A glutamine on a helix of the HTH lysR-type domain-containing protein from Mycobacterium kansasii lies at the heart of this site, where the CDR1 and CDR3 loops of a designed nanobody meet it.

Target sequence: MPLSSRMPELASFEIFLAIAQTGSLGGAARELGLTQQAVSKRLAAMEAQVGVTLAARTTRGSQLTPAGVVVAEWAARLLDVASEVDAGLGALRKEGRERIKVVASQTIAEQLMPHWLLSLQDAARRRGDSAPR

Starting nanobody: QVQLVESGGGSVQPGGSLRLSCVVSGYSILIFTIGWFRQVPGKGLEWVSGIRPTRGTTYYADSVKGRFTISQDNAKNTVYLQMNSLKPEDTAMYYCAAGKAYSRDSDEYDYWGKGTQVTVSS

A model of the two together, with the target as the first chain:
């Protein structure tokens, strides 16, 4: 089933998780190389998209609502998988560049494939997804 | 608002065992990478072990691999360090720390406990 239009993009989860981990909009901004205004605006947009309040301002910074605590745990899991995929895509680009250089220099270049790529293909073929339960 | 509290340190003979606990309050350990560091007086911090709770992935310094085991109990929001076959060189103040991602660099950890002393001597 397709994801709903209320599902935020990965960047929104990344910013929200940084707010949760640092305890403040300023801390998240510092960690992500963004302004505090940009972080605040992105949090507000995410809350509007999902339809619930996730964090509240306090005298000591930002505190997660009960919904925010749950969403932060989901964001941590989601971003772990996303980071693995991002690293894997980087490895695919490196393998592609090395194959191109070897083909330009030699005729036998296409024999190398990363272990994790083969494992990913096998997992996908077995059940059509690899999402954790 | 995140707090980490270590416990379980003490004195033990060489070859003995201890289990350290790191209880995290405020938020779930699932949003952090948890590391153990140790410090011998007059020396810098040494990374010992780490865990990424969402995956259960564990990491160890070569000096402790095979002797120490890091684990988690999500219901108690706690990370453990089981230390077996202890040696005099394991004597140190042990700290747990929480950060965003795996790193052996102590500067990458945002929250720290106050430490628990481990002493291994005859």
């Amino acid at each position: 089933m397709p994801l709903s239009s209320r599902m935020p993009e990965l960047a929104s989860f990344e910013i929200f998780l940084a707010i949760a981990q640092t305890g403040s909009l300023g801390g998240a901004a510092r960690e992500l190389g963004l302004t505090q205004q940009a972080v605040s605006k992105r949090l507000a947009a995410m809350e509007a998209q999902v339809g619930v309040t996730l964090a509240a301002r306090t005298t000591r910074g930002s505190q997660l609502t009960p919904a925010g605590v749950v969403v932060a745990e989901w964001a941590a899991r989601l971003l772990d998988v996303a980071s693995e995929v991002d690293a894997g895509l980087g490895a695919l680009r490196k393998e592609g560049r090395e194959r191109i250089k070897v083909v330009a220099s030699q005729t036998i270049a296409e024999q190398l494939m990363p272990h994790w790529l083969l494992s990913l293909q096998d997992a996908a073929r077995r059940r059509g997804d690899s999402a954790p339960r | 608002q995140v707090q980490l509290v270590e416990s379980g340190g003490g004195s033990v003979q060489p070859g003995g065992s201890l289990r350290l606990s790191c209880v995290v309050s405020g938020y779930s350990i699932l949003i952090f990478t948890i590391g153990w560091f140790r410090q011998v007086p007059g020396k810098g911090l040494e990374w010992v072990s780490g865990i990424r709770p969402t995956r259960g992935t564990t990491y160890y310094a070569d000096s402790v691999k095979g002797r120490f085991t890091i684990s988690q109990d999500n219901a108690k929001n706690t990370v453990y360090l089981q230390m077996n076959s202890l040696k005099p060189e394991d004597t140190a103040m042990y700290y747990c720390a929480a950060g965003k991602a795996y790193s052996r660099d102590s500067d990458e950890y945002d929250y720290w406990g106050k430490g628990t002393q481990v002493t291994v001597s005859s």

That glutamine is target Q21, contacted at the start by binder I31, F32, K100 and Y111. The binder's CDR2 faces an acidic stretch that includes target D80 and E84. All structures and binding outcomes here are computed, not measured. Each candidate is built on the best design so far, called the reference, and compared with it. Mutations always refer to the binder.

## Candidate 1: S28T

Problem: What does S28T, which adds a methyl group in CDR1, do?

Solution: By the model, binding becomes less likely. Binder S28 rests against target E73, whereas the threonine variant cannot be placed reliably. Branching near the backbone may fit poorly here.

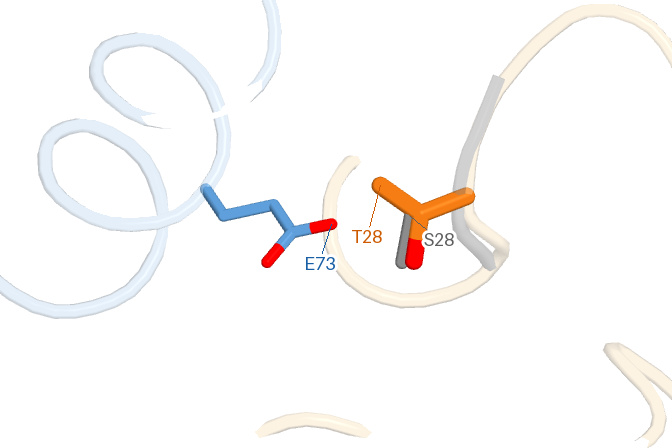
S28T overlaid on the earlier pose, with the old side chain gray, the new one orange and target E73 blue. Throughout, dashed lines are the polar contacts of just the one model drawn; a bond that most other predictions lack is treated as absent in the text.

## Candidate 2: T33N

Problem: How does an amide fare in CDR1, with T33N?

Solution: The model rates it less likely to bind. Binder T33 has no lasting contact with the target and the variant's pose is uncertain, so contacts do not explain the result.

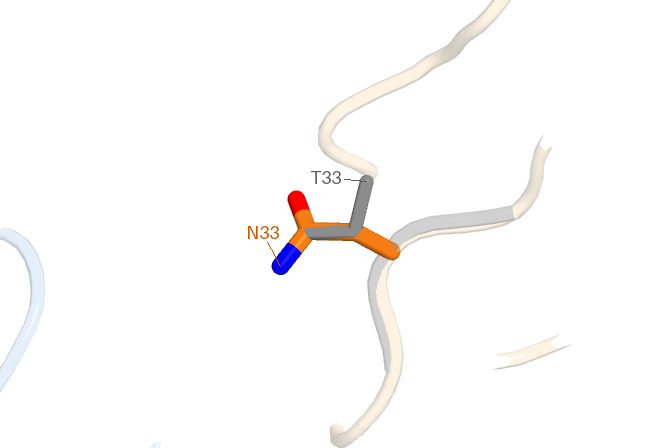
T33N, with no target residue near enough to draw.

## Candidate 3: T54P

Problem: What happens when T54P puts proline into CDR2?

Solution: The predicted chance of binding falls. Binder T54 lies against target A76 and R77 and hydrogen-bonds to D80, while proline yields no dependable pose. It has neither a hydroxyl nor a backbone NH to donate, and it may also distort the loop.

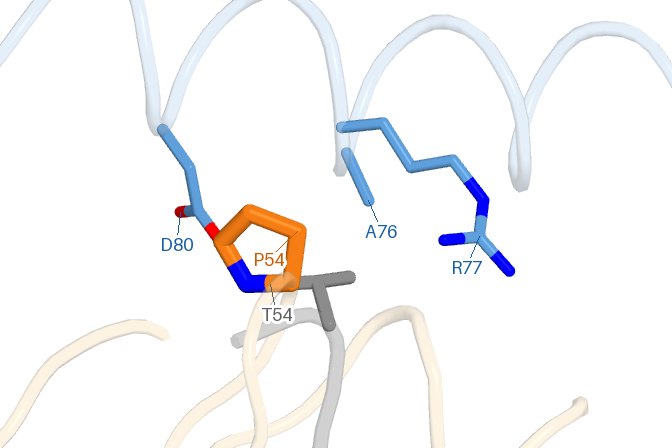
T54P overlaid on the earlier pose, beside target A76, R77 and D80.

## Candidate 4: R55H

Problem: What follows from R55H, an imidazole ring in CDR2?

Solution: This candidate is computed to be less likely to bind. Binder R55 touches target D80 and forms a salt bridge with E84, but the histidine variant finds no clear placement. A shorter, rigid, mostly neutral side chain may meet these acids poorly.

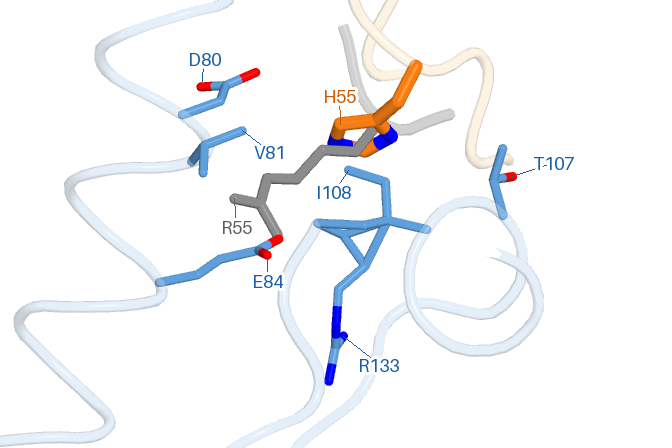
R55H with nearby target residues, including D80, V81 and E84.

## Candidate 5: L30M

Problem: How does L30M, an unbranched hydrophobic chain in CDR1, compare?

Solution: Binding is less likely by the model, so the starting design remains the reference. Binder L30 only grazes target E73, A76 and R77, and methionine leaves the pose unresolved. Such faint contacts offer little explanation.

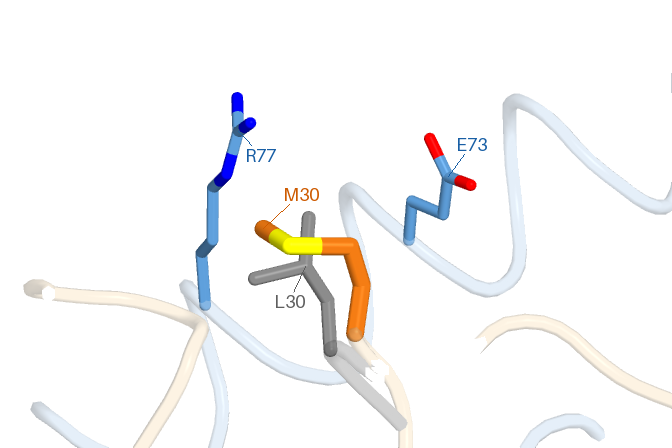
L30M beside target E73 and R77.

## Candidate 6: K100R/D110L

Problem: What does the CDR3 pair K100R/D110L do?

Solution: The model makes it far more likely to bind, and it becomes the reference. Binder R100 keeps lysine's packing against target Q21 and E31 and its salt bridge to E31, and adds a hydrogen bond to Q21. Binder L110 also settles against target Q21, where aspartate had no stable contact.

Arginine's broad guanidinium group can serve an amide and a carboxylate at once, while leucine supplies nonpolar surface and removes a negative charge. Either mutation, or both, could account for the gain.

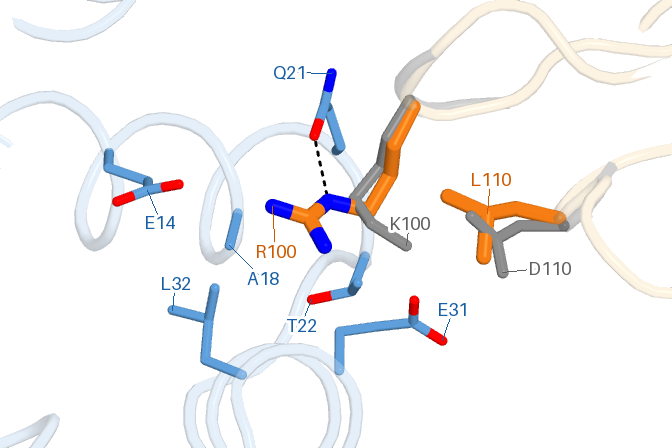
K100R/D110L, with the old binder overlaid on the new pose, near target residues including Q21, T22 and E31.

## Candidate 7: L110A/Y111Q

Problem: What comes of L110A/Y111Q, two smaller side chains in CDR3?

Solution: Predicted binding becomes less likely. Binder A110 loses leucine's contact with target Q21. Binder Y111 leans on target Q21 and hydrogen-bonds to the backbone of Q21 and T22, which its replacement merely brushes. Elsewhere, binder E108 approaches the like-charged target E31, binder S28 loses its hydrogen bond to target E73, and binder I31 stops packing against target Q21. The interface seems to loosen broadly, though neither mutation can be singled out.

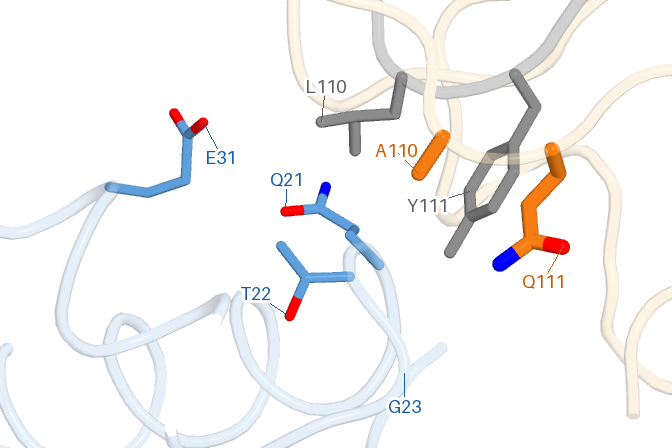
L110A/Y111Q beside target Q21, T22, G23 and E31.

## Candidate 8: F32S

Problem: What if F32S trades a CDR1 ring for a small polar group?

Solution: The design is far less likely to bind, by the model. Binder F32 presses against target Q21, but serine holds no contact. The pose moves, and binder Y27 packs against target Q21 instead of L64. The ring may help seat the whole loop.

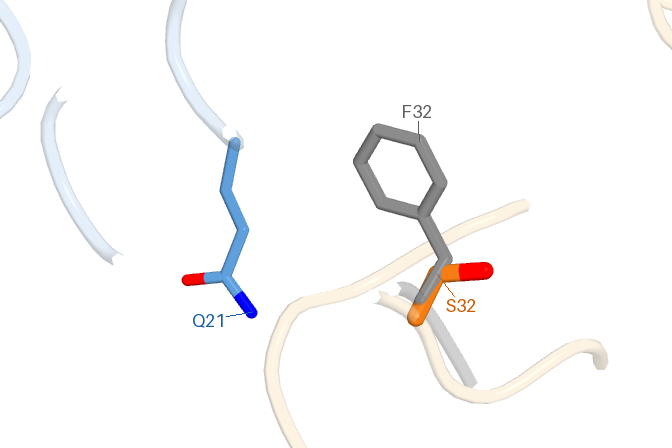
F32S beside target Q21.

## Candidate 9: I31R

Problem: How does a positive charge fare in CDR1, with I31R?

Solution: The computed likelihood of binding drops sharply. Binder I31 nestles among target L17, A20, Q21, A72 and E73, with a backbone hydrogen bond to Q21. Arginine gives no trustworthy pose, probably because this largely nonpolar pocket cannot house a long, charged chain.

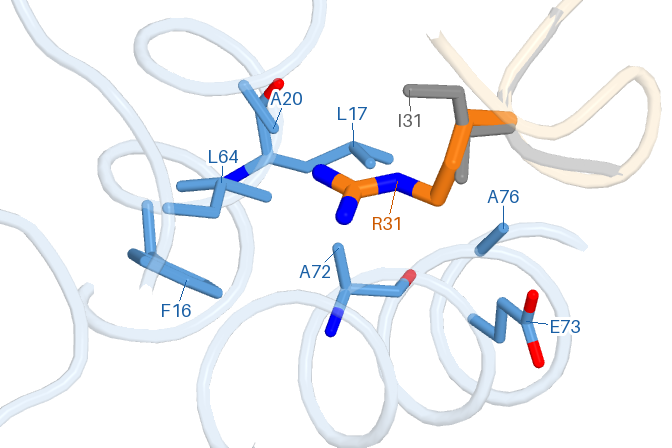
I31R overlaid on the earlier pose, among target residues including L17, A20, A72 and E73.

## Candidate 10: R55N

Problem: What does a short, neutral amide do in CDR2, with R55N?

Solution: By the model, binding is more likely, and R55N joins the reference. Arginine's packing against target D80 and salt bridge to E84 give way to a light touch on D80. The pose shifts, and binder L110 gains contact with target T22. The salt bridge thus appears dispensable, and compact asparagine may permit a seating that arginine and histidine do not.

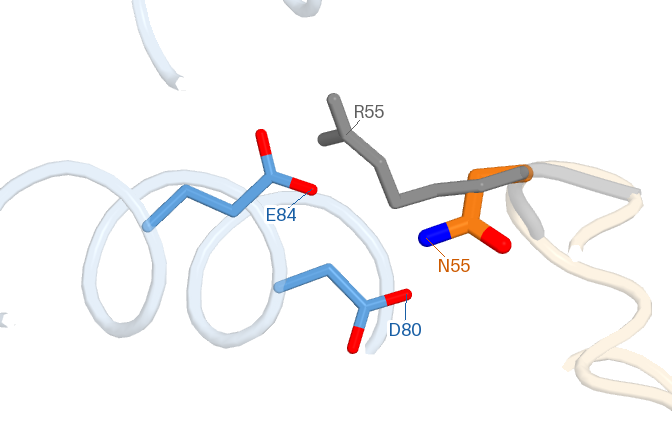
R55N, with the old binder overlaid on the new pose, beside target D80 and E84.

## Candidate 11: F32L

Problem: How does F32L, hydrophobic but not aromatic, behave in CDR1?

Solution: The model judges it far less likely to bind. Leucine scarcely reaches target Q21, which phenylalanine packs against, and binder Y27 loses its hydrogen bond to the backbone of target L64. Together with F32S, this suggests that the position needs a broad, flat ring.

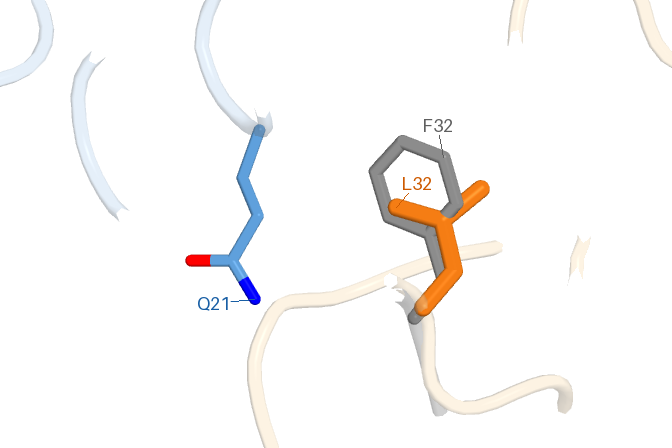
F32L beside target Q21.

## Candidate 12: P53N

Problem: What happens when P53N removes a proline from CDR2?

Solution: Binding is predicted to be less likely. Neither residue engages the target steadily, yet binder L110 loses its contact with target T22. Proline may act indirectly by holding the loop's shape.

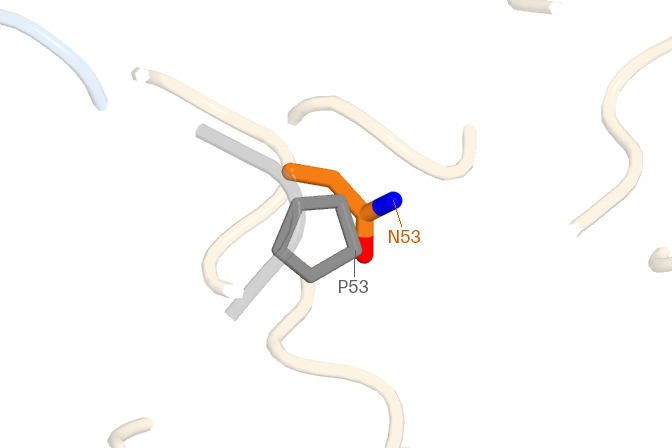
P53N, with no target residue close enough to show.

## Candidate 13: T54S

Problem: What does T54S, which removes a methyl group in CDR2, do?

Solution: It is more likely to bind in the model and becomes the reference. Like threonine, serine sits against target A76 and hydrogen-bonds to D80, and now binder N55 bonds to that aspartate too. Unlike proline, serine retains the hydroxyl, and its smaller size may let its neighbour approach.

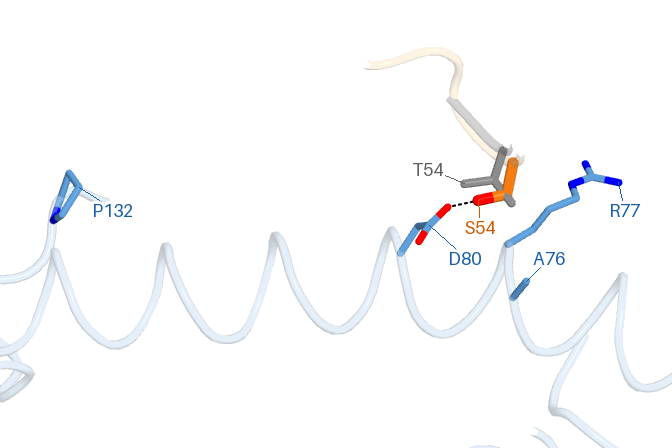
T54S near target residues including A76, R77 and D80.

## Candidate 14: S28V

Problem: What follows when S28V makes this CDR1 position nonpolar?

Solution: The modelled chance of binding declines. Serine touches and hydrogen-bonds to target E73, whereas valine only skims target V69. Binder Y27 also loses its bond to the backbone of target L64, and binder S54 its packing against target A76. Since threonine keeps a hydroxyl and also fares worse, branching may matter alongside the lost hydrogen bond.

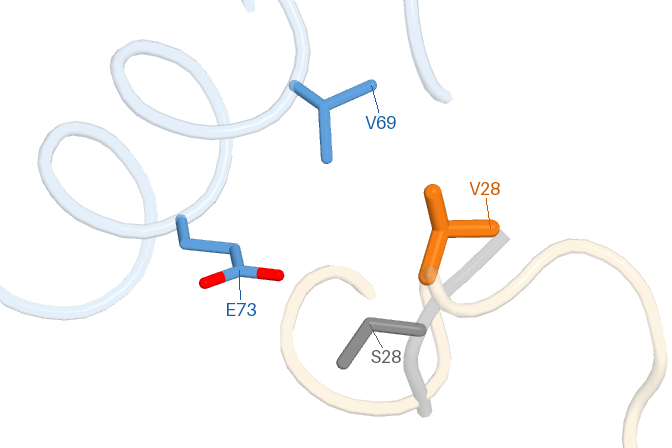
S28V beside target V69 and E73.

## Candidate 15: Y27T

Problem: What if Y27T replaces a CDR1 ring with a small polar side chain?

Solution: The model finds binding more likely, and the mutation is kept. Tyrosine lies against target L64 and hydrogen-bonds to its backbone, while threonine makes no persistent contact. Binder L110 also loses its packing against target T22. These losses do not explain the improvement.

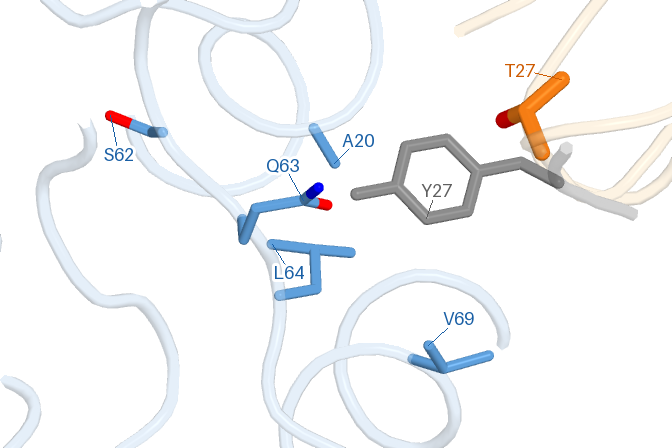
Y27T near target residues including A20, L64 and V69.

## What the target asks for

The best design overall carries Y27T/T54S/R55N/K100R/D110L. By the model, it is far more likely to bind than the start, and its interface is predicted with confidence.

Final nanobody: QVQLVESGGGSVQPGGSLRLSCVVSGTSILIFTIGWFRQVPGKGLEWVSGIRPSNGTTYYADSVKGRFTISQDNAKNTVYLQMNSLKPEDTAMYYCAAGRAYSRDSDEYLYWGKGTQVTVSS

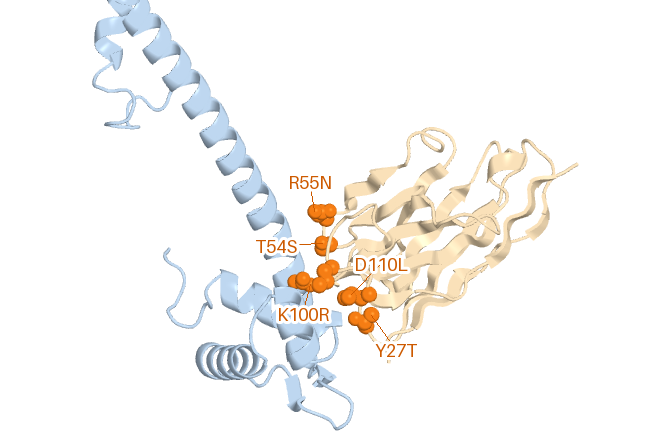
The whole final complex, with the target pale blue, the binder pale orange and side chains that differ from the start as orange spheres.

The predictions favor a binder that surrounds target Q21, with isoleucine at binder position 31 in the adjoining nonpolar pocket and an aromatic ring at 32. In CDR3, they favor arginine at 100 bridging target Q21 and E31, leucine at 110 for packing, and tyrosine at 111 bonding to the target backbone, although these positions are tested only in pairs.

Toward the target's acidic helix, they favor small hydrogen-bonding side chains: binder S28 for target E73, and binder S54 and N55 for target D80, alongside the untested salt bridge from binder R52. Contacts with target E84 and L64 appear dispensable.

On the binder, the predictions disfavor arginine at 31, loss of the ring at 32, branching at 28, proline at 54 and histidine at 55. They also favor keeping binder L30, T33 and P53 over the replacements tried, even though these residues touch the target little or not at all.